Designing a minibinder against a ParE-like toxin domain

A protein surface that mixes aromatic and aliphatic side chains with charged ones poses a chemical problem: a binder must cover the oily parts while compensating any polar groups that it cuts off from water. The target here, a bacterial ParE-like toxin domain-containing protein, presents such a surface.

Target sequence: MKLVFTEKFKKDYKKLSPAIQRQTDKKLKFFAEKPFHTSFRIKKMQSKVGIYEASINMQYRFLFQIDGSTCILLRIGKHNILEK

Starting design, a helical minibinder of 94 residues: DEEDEEEDVENQVDMAMDMVKSKDADEIRKFIKKHLAEVKEYKDDSKEYKEKFKALKKVVQAEGSNSPAELKKAVKSLVKLLMAAEIEYENKLQ

In silico complex, binder last:
Amino acid sequence: MKLVFTEKFKKDYKKLSPAIQRQTDKKLKFFAEKPFHTSFRIKKMQSKVGIYEASINMQYRFLFQIDGSTCILLRIGKHNILEK
Amino acid sequence: DEEDEEEDVENQVDMAMDMVKSKDADEIRKFIKKHLAEVKEYKDDSKEYKEKFKALKKVVQAEGSNSPAELKKAVKSLVKLLMAAEIEYENKLQ
């Protein structure tokens, strides 16, 4: 699965601490290889059609869309911030 | 709890459906074949697991005789099998 990084995602990523950035890098590599692994705790967004969220860790999640074999990364942040 | 796990399966199935919705039959078979290889990594020996794996392998080998509906149904079965095998594997590691 190919990952595409949006400008909004890159902007969010830059705000993360270096420790969270390293966790994000590791998790995104794993997500590209095994997107169905249960640790991602995939949720379909109720208010946004075709948008999903997945876990980086207990506090941080990322939003994405699926377009065929491409995963479009939209946002990353703490769970409550992404619920908008 | 149990309700949360059922929703997790449904969310994963929905994601898989989005991954294959614009794919032709050959592309869907390749998708199934790839993720069947991942199922093998978990080495589940149960009879139910082996029967489901064999059925999916036949779908991969059907050479375009499956309808789009049959292929999408097979993708749903694949996701369920993959998640079940992984959960069993993770439990053994803990």

All structures and outcomes below are computational predictions, and none has been checked by experiment. Each round applies one or more substitutions to the best design so far and is judged against it.

1. Q: Binder D18, in helix 1, hydrogen-bonds to target Y52 and rests against target Y52 and I66, while binder K34, in helix 2, grazes target M1. What follows from D18->G with K34->E?

A: The pair is predicted to diminish binding sharply and is dropped. No reliable pose emerges. Glycine would remove the side-chain hydrogen bond and could loosen the helix, but its effect cannot be separated from that of the charge reversal.

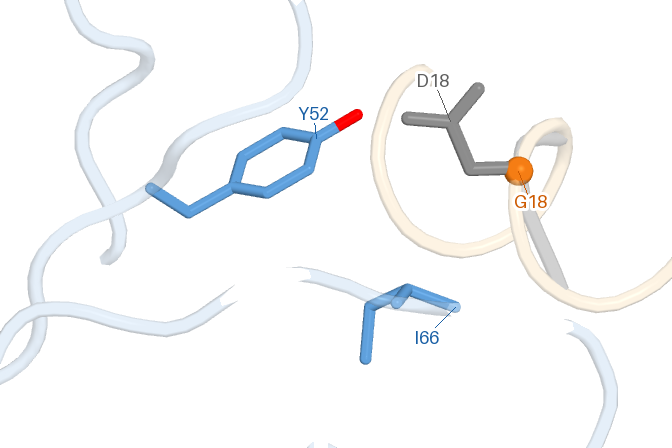
Binder D18->G beside target Y52 and I66, with the old side chain in gray, the new one in orange and target residues in blue. Each close-up shows one of several predicted models, with close polar atoms joined by dashes; a bond that most other predictions lack is treated as absent in the text.

2. Q: Binder L82, in helix 4, lies against the ring of target F36. How does L82->M fare?

A: It is predicted to diminish binding, so leucine stays. Methionine still meets target F36, but the salt bridge from binder E41 to target K34 disappears. The longer, more flexible chain may fit less comfortably and disturb neighbouring contacts.

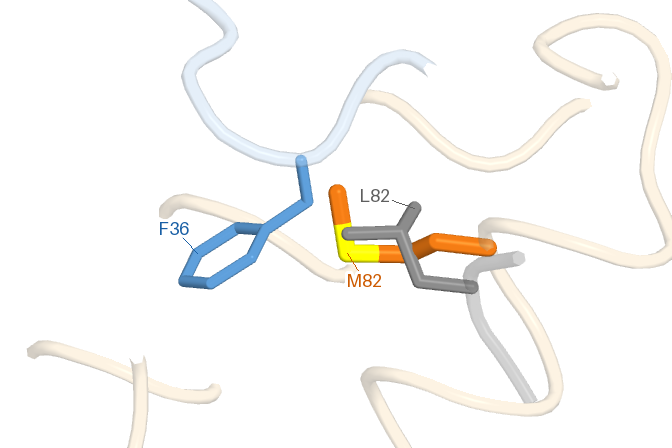
Binder L82->M next to target F36.

3. Q: In helix 1, binder N11 hydrogen-bonds to the backbone of target I42 and contacts target I42 and K43, while binder M19 covers target P35, F36 and I66. What do N11->E and M19->H do?

A: Predicted binding is greatly diminished, and neither is kept. The variant cannot be placed with confidence. Glutamate lacks asparagine's hydrogen-bond donor, and histidine brings polarity to an oily patch, so either could be responsible.

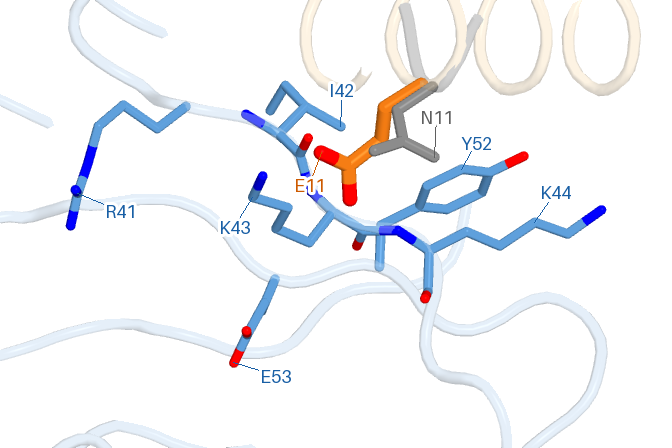
Binder N11->E, laid onto the earlier design's pose, near target I42, K43 and K44.

4. Q: Binder L82 touches target F36, and binder E86, a turn further along helix 4, contacts and hydrogen-bonds to target H37 and T38. What happens with L82->S and E86->D?

A: Together they are predicted to diminish binding, and the starting design stands. Binder S82 has no lasting target contact, and D86 touches target H37 without the former hydrogen bonds. Both side chains may simply fall short. New contacts elsewhere, including binder M19 with target M1, apparently do not compensate.

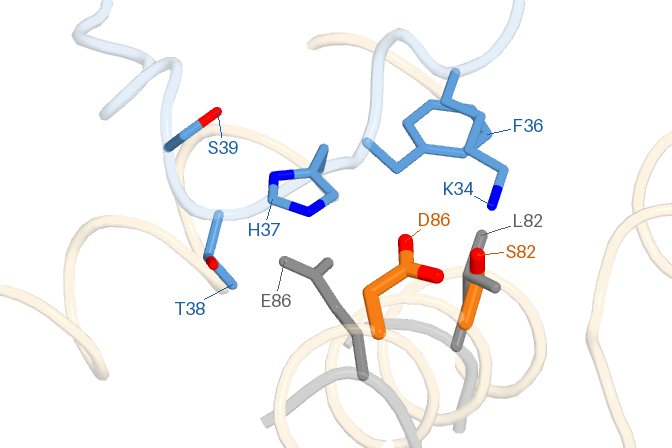
Binder E86->D and L82->S beside target F36, H37 and T38.

5. Q: Binder M15, in helix 1, nestles among target P35, F36, I42, Y52, F64 and I66. Binder M19 shares part of that patch, and binder V79, in helix 4, meets target F36. What comes of M15->R, M19->I and V79->F?

A: The combination is predicted to diminish binding severely and is discarded. No dependable pose remains. Burying arginine's charge among hydrophobic residues is a plausible cause, although the other substitutions may contribute.

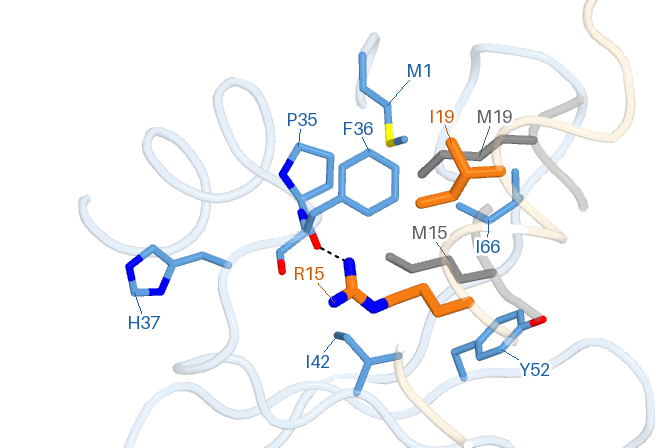
Binder M15->R and M19->I among target P35, F36, I42, Y52 and I66.

6. Q: Binder E86 hydrogen-bonds to target H37 and to both the side chain and backbone of target T38. What is the effect of E86->Q?

A: This substitution is predicted to boost binding, giving a new best design so far. Glutamine keeps the bonds to target T38 and still touches H37, but trades the H37 hydrogen bond for one to the backbone of target F36. Its amide has glutamate's reach and can also donate hydrogen bonds, which probably suits this stretch of backbone.

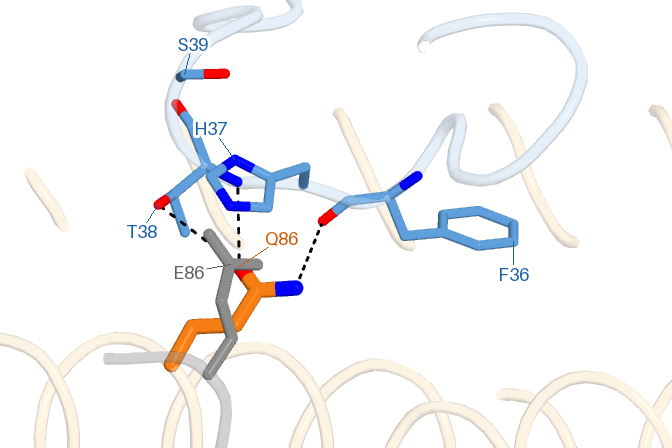
Binder E86->Q with target F36, H37, T38 and S39.

7. Q: Binder D14, in helix 1, forms a salt bridge with target K44, and its backbone hydrogen-bonds to target Y52. How does the design respond to D14->Y?

A: Modelled binding is sharply diminished, so aspartate stays. There is no trustworthy pose to inspect. Tyrosine cannot form the salt bridge, and its ring may be too bulky here.

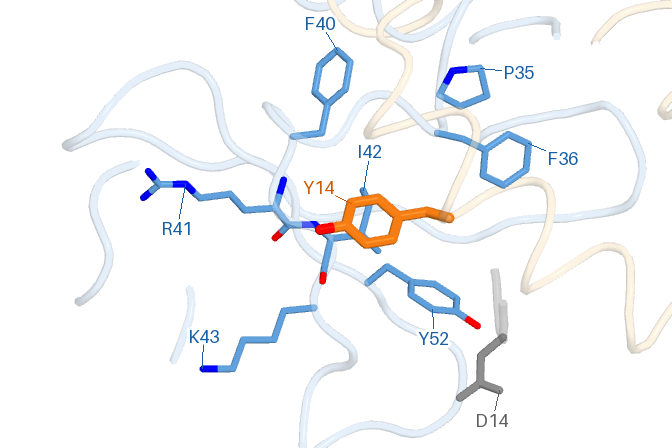
Binder D14->Y, laid onto the earlier design's pose, near target I42, K43 and Y52.

8. Q: Binder E38, in helix 2, lies along target K34, and binder L82 along target F36. What results from E38->W with L82->M?

A: The prediction is diminished binding, and the pair is set aside. Both new side chains keep those partners, but binder H35 loses contact with target P35. Since L82->M was unfavorable alone, tryptophan's share is unclear.

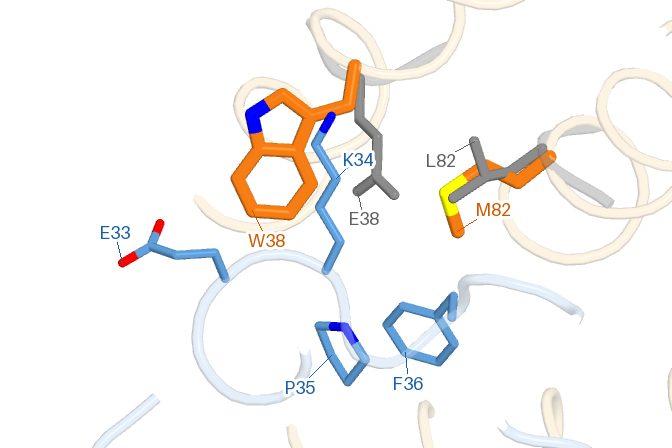
Binder E38->W and L82->M beside target K34, P35 and F36.

9. Q: What if binder E38, resting on target K34, undergoes E38->F alone?

A: Phenylalanine is predicted to diminish binding greatly and is not kept. It only brushes target K34, and the pose shifts: binder K23, F31 and H35 lose their contacts with target S69, F36 and P35, respectively. Removing a negative charge near lysine may matter, though that does not explain why the tryptophan variant suffers less.

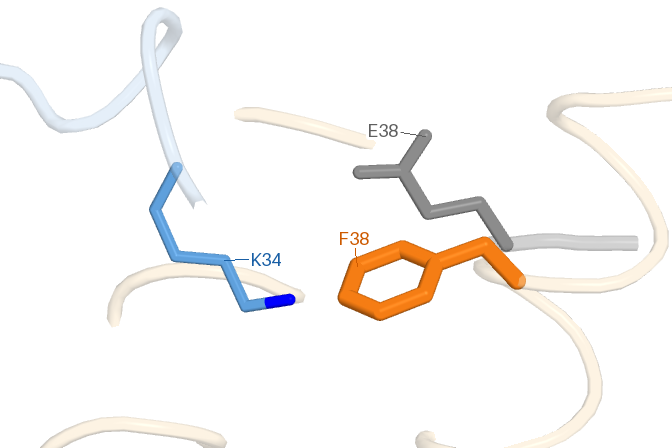
Binder E38->F near target K34, with the old binder laid onto the new pose.

10. Q: Binder E3, early in helix 1, makes only glancing contact with target R41. Does E3->D matter?

A: Predicted binding is essentially unchanged, and glutamate is retained. Aspartate has no persistent target contact, and binder M83 slips off target T38. This peripheral position probably contributes little.

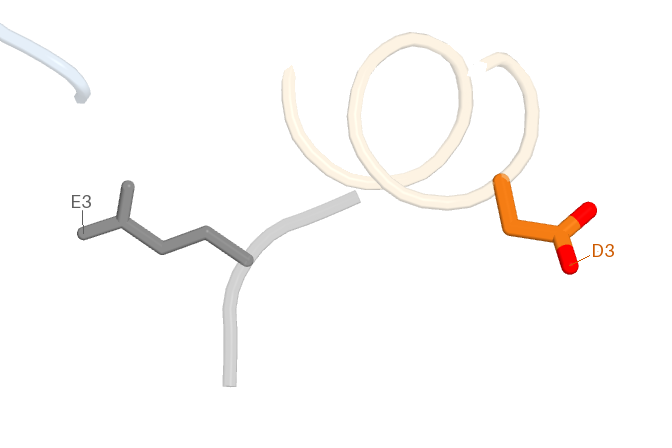
Binder E3->D, with the old binder laid onto the new pose and no target residue close enough to draw.

11. Q: Binder Q12, in helix 1, hydrogen-bonds to the backbone of target F36 and leans on target F36 and I42. Binder L82 also contacts that phenylalanine. Where do Q12->A and L82->V lead?

A: They are predicted to boost binding, and both are carried forward. The smaller side chains only skim their former partners, while binder I87 gains contact with target T38. Less crowding around target F36, or alanine's preference for helices, may outweigh the lost hydrogen bond. Neither substitution can be credited alone.

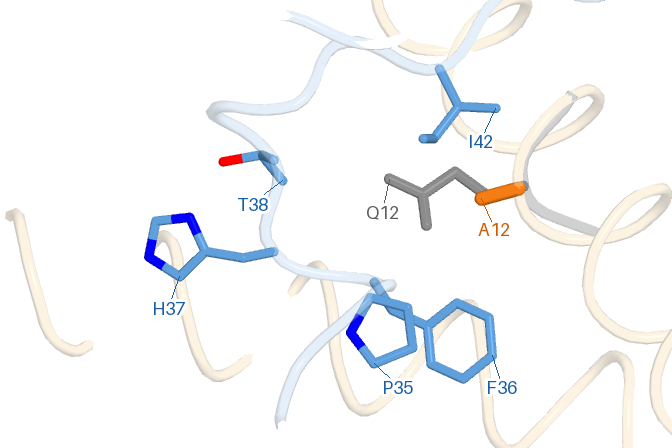
Binder Q12->A near target F36, H37 and I42.

12. Q: Binder M15 sits in the target's hydrophobic patch, binder K34 grazes target M1, and binder E90, in helix 4, grazes target H37. What do M15->Q, K34->W and E90->R bring?

A: Binding is predicted to diminish steeply, so all are dropped. Binder Q15 retains much of the patch but loses target P35 and I66. Binder W34 and R90 lightly touch target E33 and T38, respectively. A polar amide in oily surroundings is the likeliest cause, though it is not tested alone.

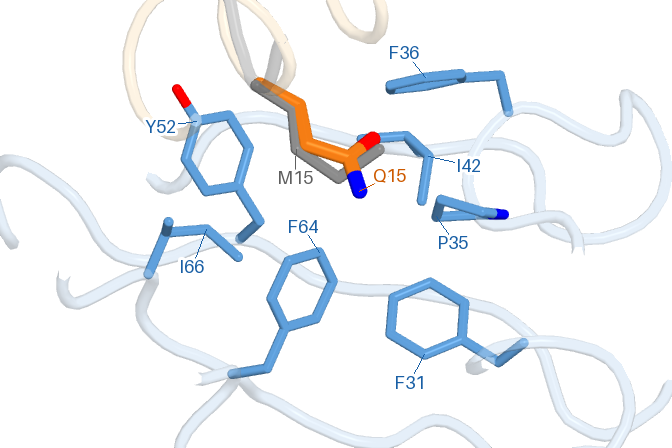
Binder M15->Q among target P35, F36, I42, Y52, F64 and I66.

13. Q: Binder S22 lies in a loop and has no sustained contact with the target. What does S22->N change?

A: It leaves predicted binding about the same, and serine stays. Asparagine finds no steady partner either, which probably explains the indifference.

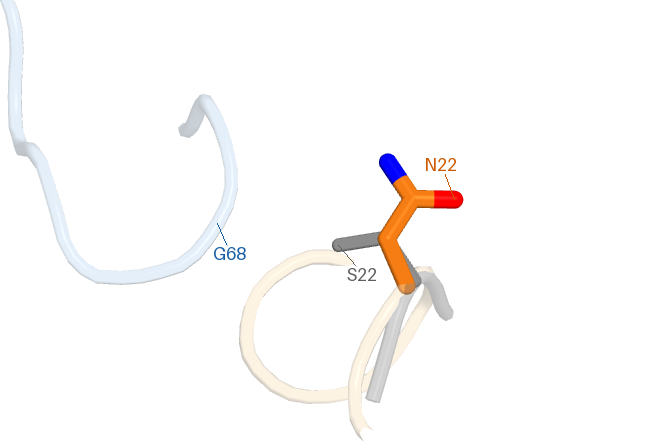
Binder S22->N near target G68.

14. Q: Binder V82 just reaches target F36. How does V82->N turn out?

A: A boost in binding is predicted, and this becomes the best design so far. Asparagine likewise only skims the ring. Elsewhere, binder D8 gains contact with target R41, binder E90 hydrogen-bonds to target T38, and the bond from binder Q86 to the target F36 backbone, which had lapsed, returns. Binder M19 and I87 lose target F36 and T38, respectively. The local contact does not explain the gain, which may reflect a subtle resettling of the interface.

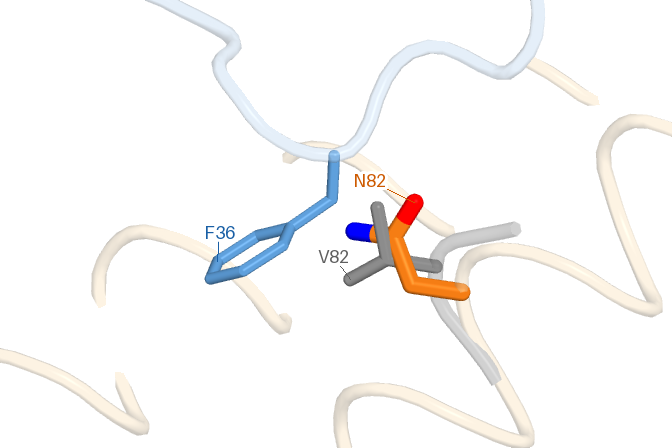
Binder V82->N next to target F36.

15. Q: Binder D14 pairs with target K44, binder M19 contacts target M1, P35 and I66, and binder M83, in helix 4, brushes target F36 and T38. What follows from D14->E, M19->Q and M83->W?

A: This set is predicted to diminish binding heavily and is rejected. Binder E14 preserves the salt bridge and W83 settles on target T38, but binder Q19 keeps only target I66, and binder D8 no longer lies against target R41. Reduced hydrophobic coverage at position 19 is a reasonable suspect, though the effects are entangled.

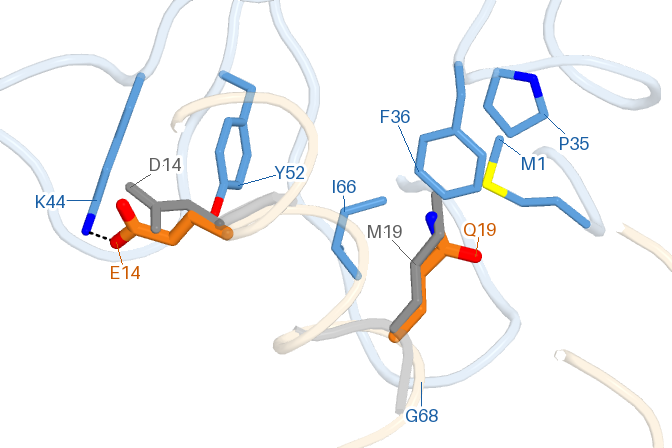
Binder M19->Q and D14->E with target M1, P35, K44, Y52 and I66.

16. Q: Binder D1, at the chain's tip, has no stable target contact, binder V79 meets target F36, and binder E90 hydrogen-bonds to target T38. What is the result of D1->S, V79->I and E90->K?

A: Together they are predicted to boost binding, and all are kept. Binder I79 rests on target F36, and binder M19 regains that ring, while binder S1 and K90 have no steady partners. Isoleucine's extra carbon may improve the fit, but the binder's altered charge could also contribute.

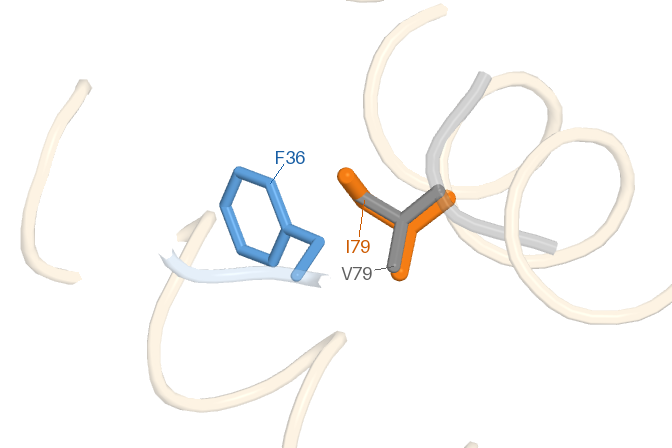
Binder V79->I against target F36.

The best design overall comes from round 16 and is predicted to bind far better than the start. It carries D1->S, Q12->A, V79->I, L82->N, E86->Q and E90->K.

Final sequence: SEEDEEEDVENAVDMAMDMVKSKDADEIRKFIKKHLAEVKEYKDDSKEYKEKFKALKKVVQAEGSNSPAELKKAVKSLIKLNMAAQIEYKNKLQ

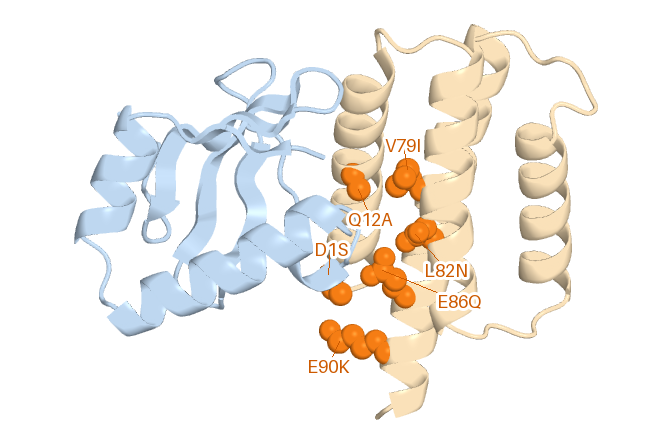
The whole final complex, with the target in pale blue, the binder in pale orange and side chains that differ from the start as orange spheres.

The predictions favor a hydrophobic centre, with binder M15 and M19 covering the target patch around P35, F36 and I66, and binder A16, F31, H35 and I79 surrounding target F36. Beside that ring they favor compact side chains: asparagine at binder position 82 and, with less certainty, alanine at 12.

Around this centre, the favored design has matched polar partners. Binder D8, D14 and E41 offer acids to target R41 and K43, K44, and K34, respectively. The amides of binder N11 and Q86 bond to the target backbone, while binder D18 and K23 bond to target Y52 and S69.

The predictions argue against aromatic rings at binder positions 14 and 38, and against methionine at 82. On the weaker evidence of combined substitutions, they also discourage polar or charged residues at 15 and 19, glutamate at 11, glycine at 18 and a shortened side chain at 86.